The surface covered by this nanobody was a small, largely hydrophobic patch on a thioredoxin family protein from an unclassified Algoriphagus. It consisted of a helical stretch, the loop after it and part of a nearby strand. Every structure and binding outcome here was predicted by computer, and none was measured in an experiment.

The target, possibly one domain of the protein: MSTLPKTKVKILHSSCCSIFPPIREQVERVAAGKNIQVEVEELSEMKDTMLYGALRFPSLVIHGKVYSYDEYAEDEKLVALLK

The starting nanobody: QVQLVESGGGLVQAGGSLRLSCAVSGRTSSIYAIGWFRQAPGKEREFVAGIIWSVGITYVADSAKGRFTISRDNAKNSVYLQMDSLKPEDTALYYCAARLLGVTGPIGYPEVYAYWGQGTQVTVSS

In silico complex, binder last:
Amino acid sequence: MSTLPKTKVKILHSSCCSIFPPIREQVERVAAGKNIQVEVEELSEMKDTMLYGALRFPSLVIHGKVYSYDEYAEDEKLVALLK
Amino acid sequence: QVQLVESGGGLVQAGGSLRLSCAVSGRTSSIYAIGWFRQAPGKEREFVAGIIWSVGITYVADSAKGRFTISRDNAKNSVYLQMDSLKPEDTALYYCAARLLGVTGPIGYPEVYAYWGQGTQVTVSS
């Protein structure tokens, strides 16, 4: 159990905005509720975010796939991406 | 409906330089990024460098950092790969490829590129 790999989550923010939703806190909370270990990285610089091709922000990168946060903001939808 | 034509390959001694060109035509307004990939015999195609079409942000693979530079000529629809300090391990068929707007995934993954050139051979002798 403690040797299982963590699910890597990247949160892609727009470089133009100074206020970010508390997505890290949400991801950590819903993961803990399902005993999913996560490693969260937040990225906002254009060089770090544009390599993924996302056109909407915030976005999530989970298991190598990119998701628009506004489509998955509900806890049930978000936790489904982490599994 | 994007066409890519590579040029500039050839035979060069180790330590030498080459400049590859990728001529891009067709519906260039649909392009998100151009990538250079290479494939040596018996190996998988690997990412070398990429450039975001609209803003010119670049990415270079670790194996090529400090030696290769990708650039775009805005006046021409051409992308260049300047290759310096060439090594025999750089010998490969080099491809440019186009990634369209709306396709997501890491820039180094061949799967996110829809259009590919025919390739230009680079051979580095020791």

We number both chains sequentially, without an antibody numbering scheme. At the outset, the binder's CDR1 and CDR2 loops gathered around target Met50, while CDR3 ran past target Leu51 and Tyr52 and reached Val66. Each step made replacements in the baseline, the best design up to that point.

## Step 1: Binder Tyr32 and Arg99

The change was Tyr32His + Arg99Phe, and the predicted hold on the target was much looser. Tyr32, in CDR1, had hydrogen-bonded to the backbone of target Met50 and rested against Met50 and Gly53. Arg99, in CDR3, had bonded to the backbone of target Leu51 and Tyr52. The variant had no reliable placement on the target, and we could not apportion the loss between the replacements.

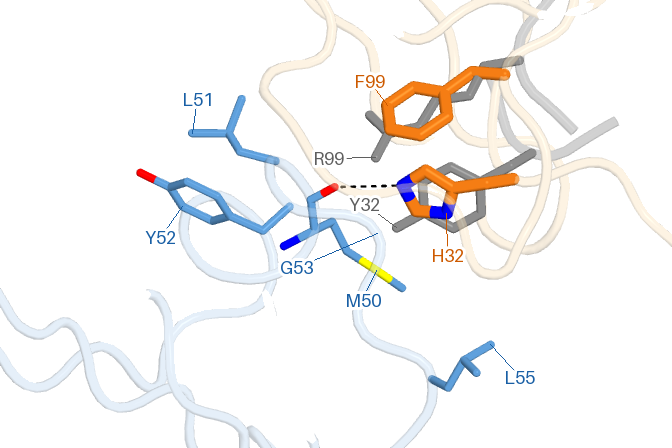
Tyr32His + Arg99Phe near target Met50, Leu51, Tyr52 and Gly53, with old side chains in gray, new ones in orange and target residues in blue. These views use one predicted model apiece and draw its polar contacts as dashes; only those that persist from model to model count as bonds in the text.

## Step 2: Binder Ile57 and Pro106

Our model suggested that Ile57Trp + Pro106Leu severely hindered recognition of the target. Ile57, in CDR2, had lain against target Met46 and Lys47, and Pro106, in CDR3, against target Tyr52. Tryptophan's bulk or the loss of proline's rigid ring might explain why no convincing complex emerged.

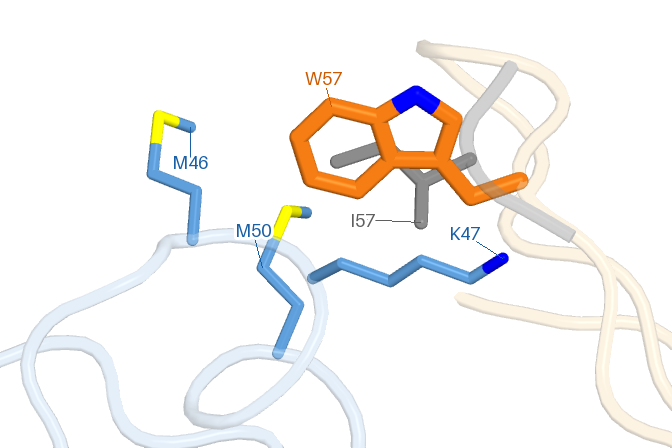
Ile57Trp beside target Met46, Lys47 and Met50.

## Step 3: Binder Val112

Against the baseline, Val112Ile likely lost on binding. This CDR3 valine had made no lasting contact with the target, yet one extra carbon left the binder's placement uncertain. The contacts did not explain the loss.

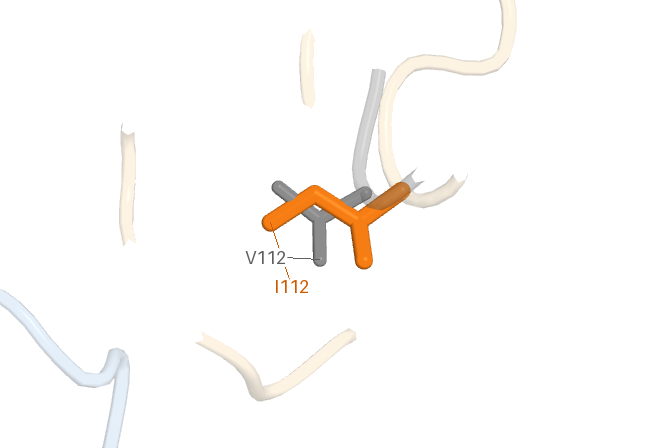
Val112Ile, with no target residue near enough to draw.

## Step 4: Binder Leu101

Leu101Pro was expected to weaken binding greatly. Leu101, in CDR3, had no regular contact to lose, but the variant could not be placed with confidence. Proline restricts the backbone and removes an amide hydrogen, so it may have distorted the loop.

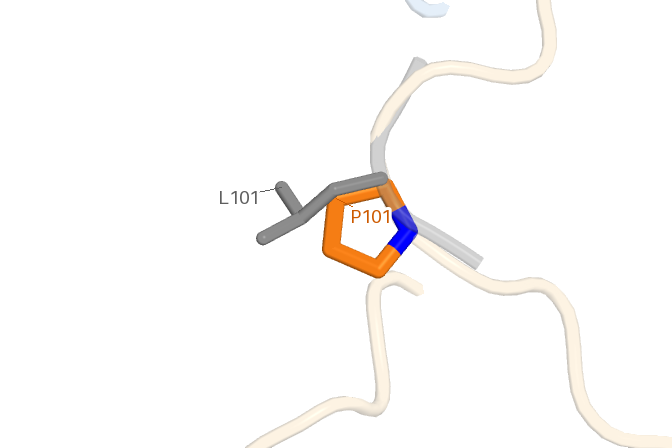
Leu101Pro, with no target residue close enough to show.

## Step 5: Binder Ile57 and Arg99

With Ile57Val + Arg99Phe, the computed hold was far looser. Valine shortened the side chain that had met target Met46 and Lys47, and phenylalanine could not supply arginine's hydrogen bonds to target Leu51 and Tyr52. No dependable complex resulted, and either replacement could have been responsible.

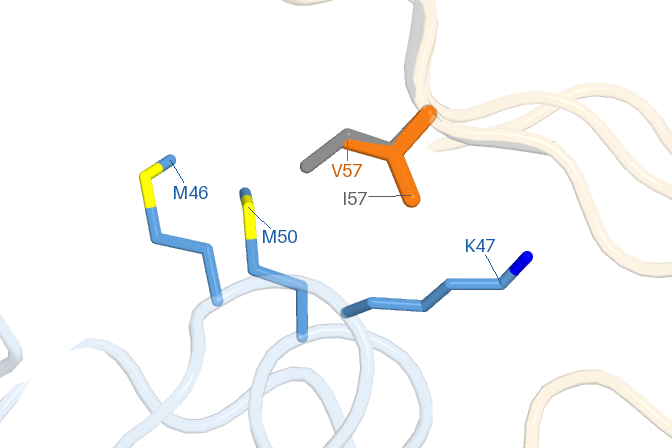
Ile57Val near target Met46, Lys47 and Met50, with the variant laid onto the earlier design's pose.

## Step 6: Binder Ile52

Our model indicated that Ile52Leu badly impaired recognition. Ile52, in CDR2, had pressed against target Met50. Leucine is the same size and similarly hydrophobic, but branches one carbon farther out. The loss of a well-defined binding position suggested that exact shape mattered here.

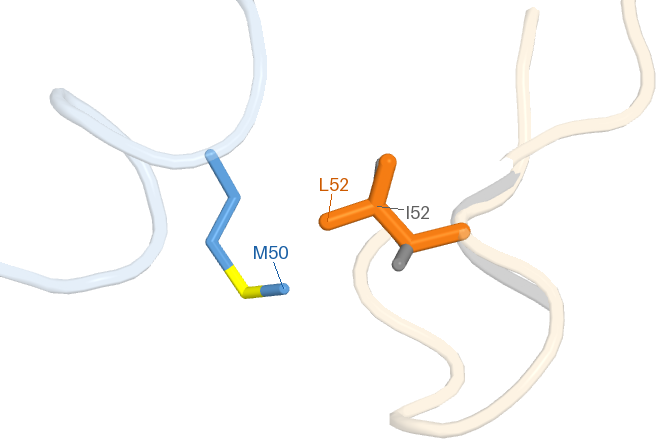
Ile52Leu beside target Met50, with the variant overlaid on the earlier design's pose.

## Step 7: Binder Tyr32 and Val103

Compared with the baseline, Tyr32Asn + Val103Leu likely lost by a wide margin on binding. Asparagine can form hydrogen bonds, but lacks the reach and ring with which Tyr32 had met target Met50 and Gly53. Val103, in CDR3, had only grazed target Tyr52 and Gly53. The variant's placement was unresolved, as was each replacement's share of the loss.

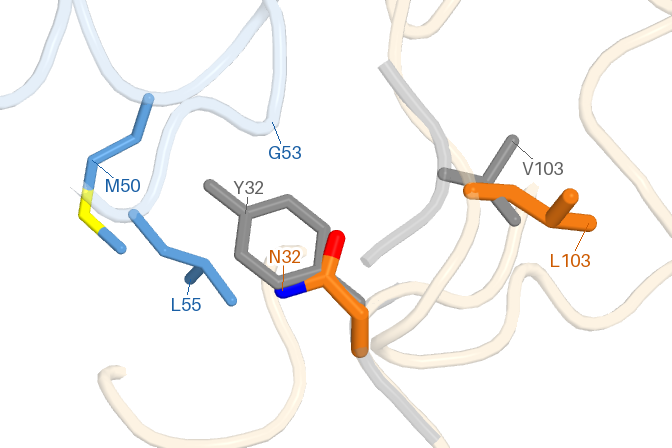
Tyr32Asn + Val103Leu near target Met50, Gly53 and Leu55, superimposed on the earlier design's pose.

## Step 8: Binder Tyr32

Tyr32Lys was expected to weaken binding sharply. Lysine can donate hydrogen bonds, but it put a flexible, charged chain where a flat ring had covered target Met50 and Gly53. No trustworthy complex appeared, suggesting that a donor alone was insufficient.

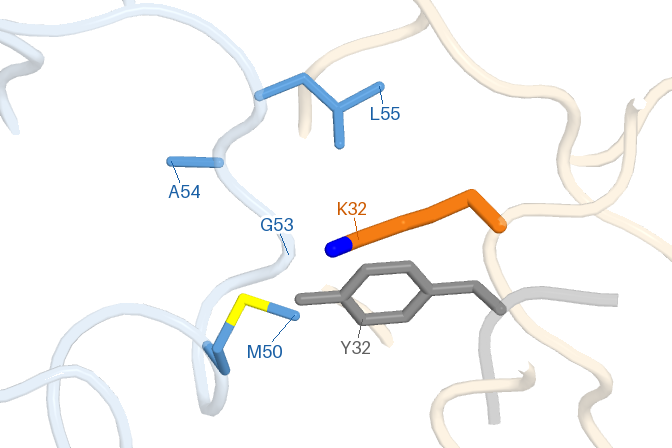
Tyr32Lys near target Met50, Gly53, Ala54 and Leu55.

## Step 9: Binder Ile52

The change was Ile52Tyr, and the predicted grip was much looser. A large ring replaced the compact side chain against target Met50, and the binder no longer had a clear position. With leucine also faring poorly, we inferred a close fit to isoleucine's shape.

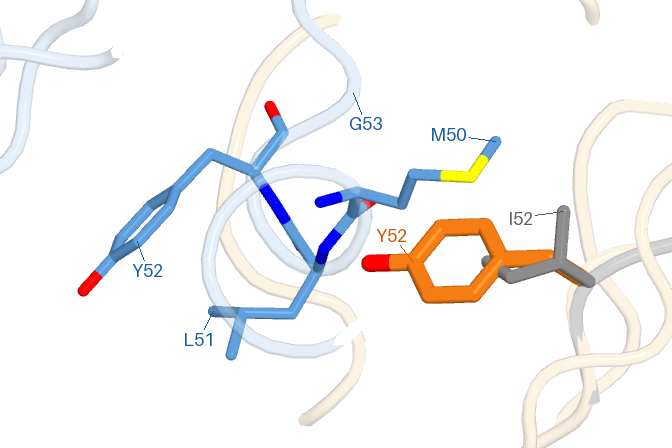
Ile52Tyr near target Met50, Leu51, Tyr52 and Gly53, with the variant laid onto the earlier design's pose.

## Step 10: Binder Tyr32

Our model suggested that Tyr32Phe greatly hindered recognition. Phenylalanine kept the ring that had touched target Met50 and Gly53 and removed only the hydroxyl. Even so, the complex became uncertain, which pointed to the importance of the hydrogen bond to Met50's backbone.

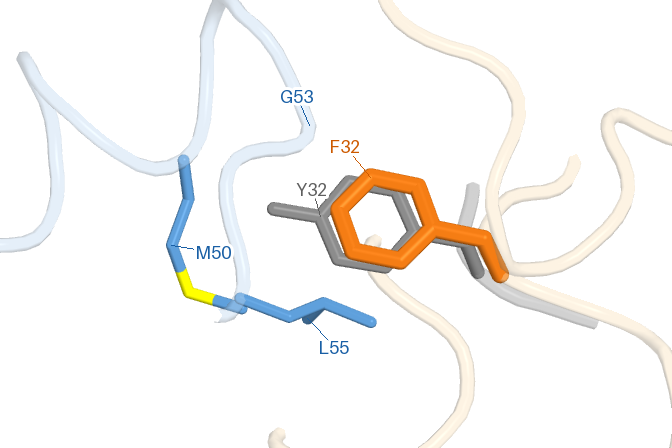
Tyr32Phe near target Met50, Gly53 and Leu55.

## Step 11: Binder Ser54

Against the baseline, Ser54Ile likely won on binding. Neither serine nor isoleucine at this CDR2 position touched the target consistently, so contacts did not account for the gain. The branched side chain may have steadied the loop carrying Ile52 and Val55, both of which met target Met50. This design became the baseline.

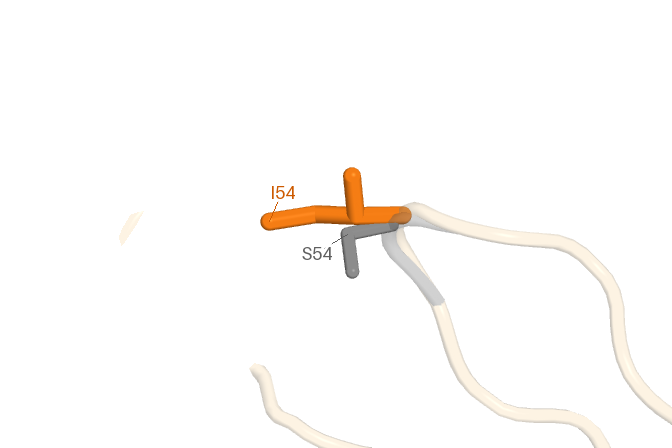
Ser54Ile, with no target residue within drawing range.

## Step 12: Binder Gly105

Gly105His was expected to weaken binding considerably. Gly105, in CDR3, had formed a backbone-to-backbone hydrogen bond with target Tyr52, and the variant had no credible docked position. Glycine permits close approach and unusual backbone angles, either of which a side chain might have prevented.

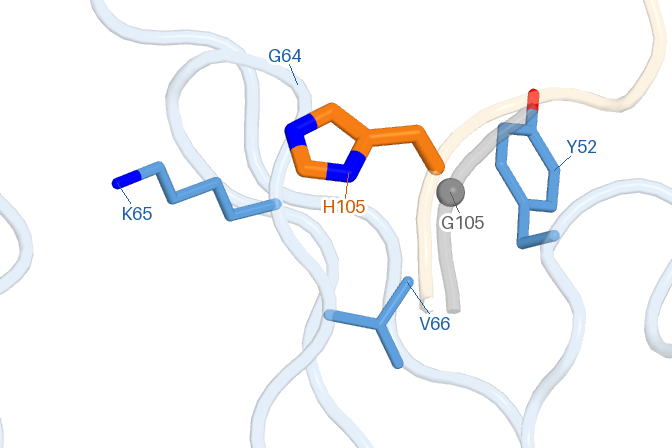
Gly105His near target Tyr52, Gly64, Lys65 and Val66.

## Step 13: Binder Leu101 and Gly108

With Leu101Arg + Gly108Glu, the predicted hold was tighter. Neither CDR3 position contacted the target steadily, before or after. Elsewhere, however, binder Pro106 and Tyr109 gained contact with target Gly64, while binder Tyr59 lost its hydrogen bonds to the backbone of target Lys47 and Leu51.

The new charged residues may have shifted how the loop sat, though neither could be credited alone. Both joined Ile54 in the new baseline.

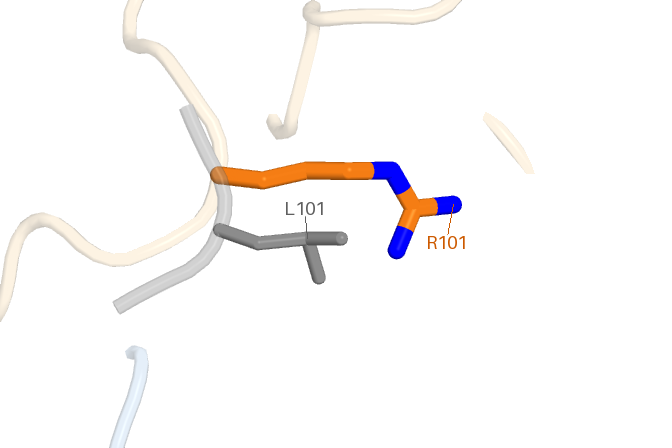
Leu101Arg, with no target residue near enough to appear.

## Step 14: Binder Tyr32

Our model indicated that Tyr32Phe, now on the updated baseline, strongly hindered recognition. Tyrosine had still been bonding to the backbone of target Met50, and removing its hydroxyl again left no reliable complex. The intervening gains had apparently not made that bond dispensable.

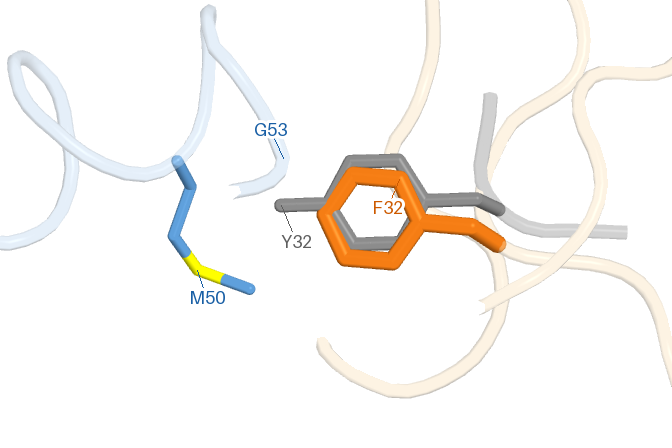
Tyr32Phe beside target Met50 and Gly53.

## Step 15: Binder Arg99

Set against the baseline, Arg99Trp likely won on binding. Arginine's hydrogen bonds to the backbone of target Leu51 and Tyr52 gave way to tryptophan lying across Leu51, Tyr52 and Gly53. A broad ring plausibly suited this uncharged surface better than a charge that was costly to strip of water.

Phenylalanine here had appeared only alongside other replacements and on an earlier baseline, so it offered no clean comparison. Trp99 was carried forward.

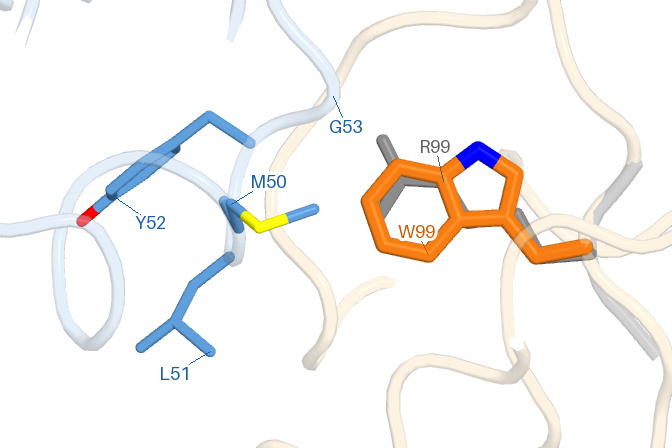
Arg99Trp near target Met50, Leu51, Tyr52 and Gly53.

## Step 16: Binder Trp99 and Gly105

Trp99Ile + Gly105Phe was expected to weaken binding drastically. Isoleucine offered less surface to target Leu51, Tyr52 and Gly53, while phenylalanine added bulk where the binder's backbone had bonded to Tyr52. The binder's placement became unreliable. This fitted the earlier result with histidine at 105, although the two replacements could not be separated.

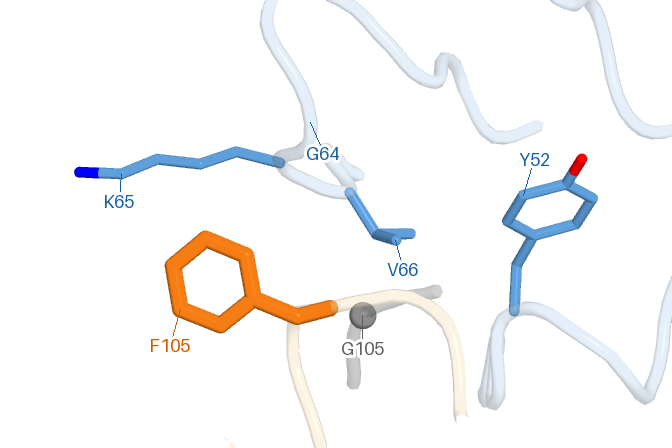
Gly105Phe near target Tyr52, Gly64, Lys65 and Val66.

## Step 17: Binder Pro106

The change was Pro106Ser, and the computed hold was looser. Proline had touched both target Tyr52 and Gly64, whereas serine kept only Tyr52. The smaller, polar residue probably covered less surface and left CDR3 more flexible, so the baseline kept proline.

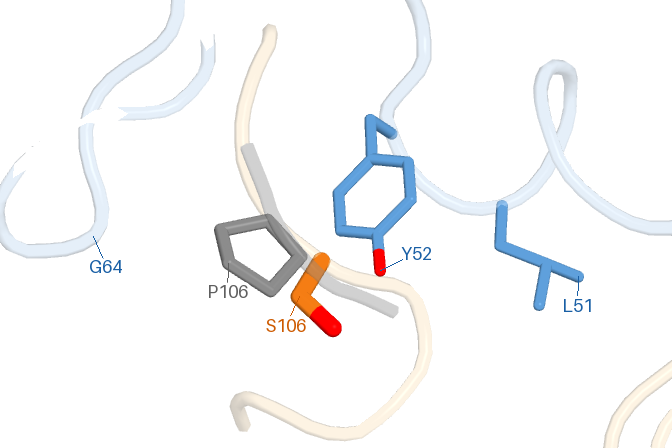
Pro106Ser near target Leu51, Tyr52 and Gly64.

## The resulting design

The best design overall came from step 15 and carried Ser54Ile + Arg99Trp + Leu101Arg + Gly108Glu. Its predicted binding was far better than the starting nanobody's, and its interface was modelled with confidence.

Its sequence: QVQLVESGGGLVQAGGSLRLSCAVSGRTSSIYAIGWFRQAPGKEREFVAGIIWIVGITYVADSAKGRFTISRDNAKNSVYLQMDSLKPEDTALYYCAAWLRGVTGPIEYPEVYAYWGQGTQVTVSS

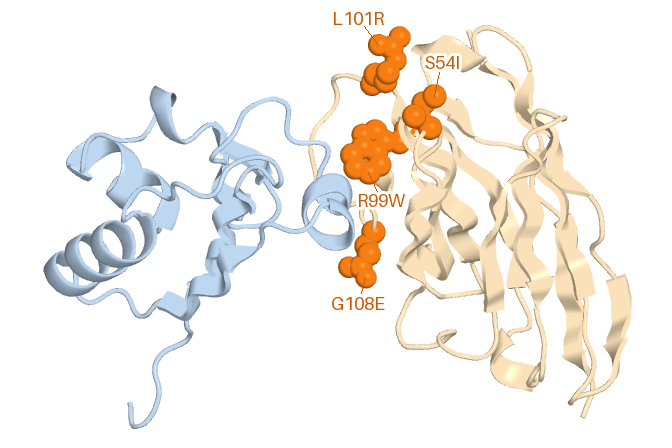
The whole final complex, with the target in pale blue, the binder in pale orange and the side chains that differ from the start as orange spheres.

So what did this target want from a binder? The predictions favored hydrophobic cover over target Met50 through Gly53, secured by hydrogen bonds to the target's backbone. Around Met50, that meant tyrosine at binder position 32, hydroxyl included, and isoleucine at 52. Binder Val55 also met Met50, Ile57 met Met46 and Lys47, and Tyr59 met Leu51, though none of those three was tested alone.

In CDR3, the predictions favored tryptophan at 99 across target Leu51, Tyr52 and Gly53, glycine at 105 for the backbone bond to Tyr52, and proline at 106 against Tyr52 and Gly64. The untested binder residues Thr104, Ile107 and Tyr109 completed the interface: Thr104 touched target Gly53 and Val66, Ile107 met Leu51 through both packing and a backbone bond, and Tyr109 touched Gly64. Away from direct contact, isoleucine at binder position 54 was preferred, as was arginine at 101 paired with glutamate at 108.

The predictions argued against removing the binder's Tyr32 hydroxyl, reshaping Ile52, adding bulk at 105, or putting proline at 101 or serine at 106. Even conservative replacements such as Ile52Leu and Val112Ile were predicted to cost binding, so chemical similarity was a poor guide to what this binder could tolerate.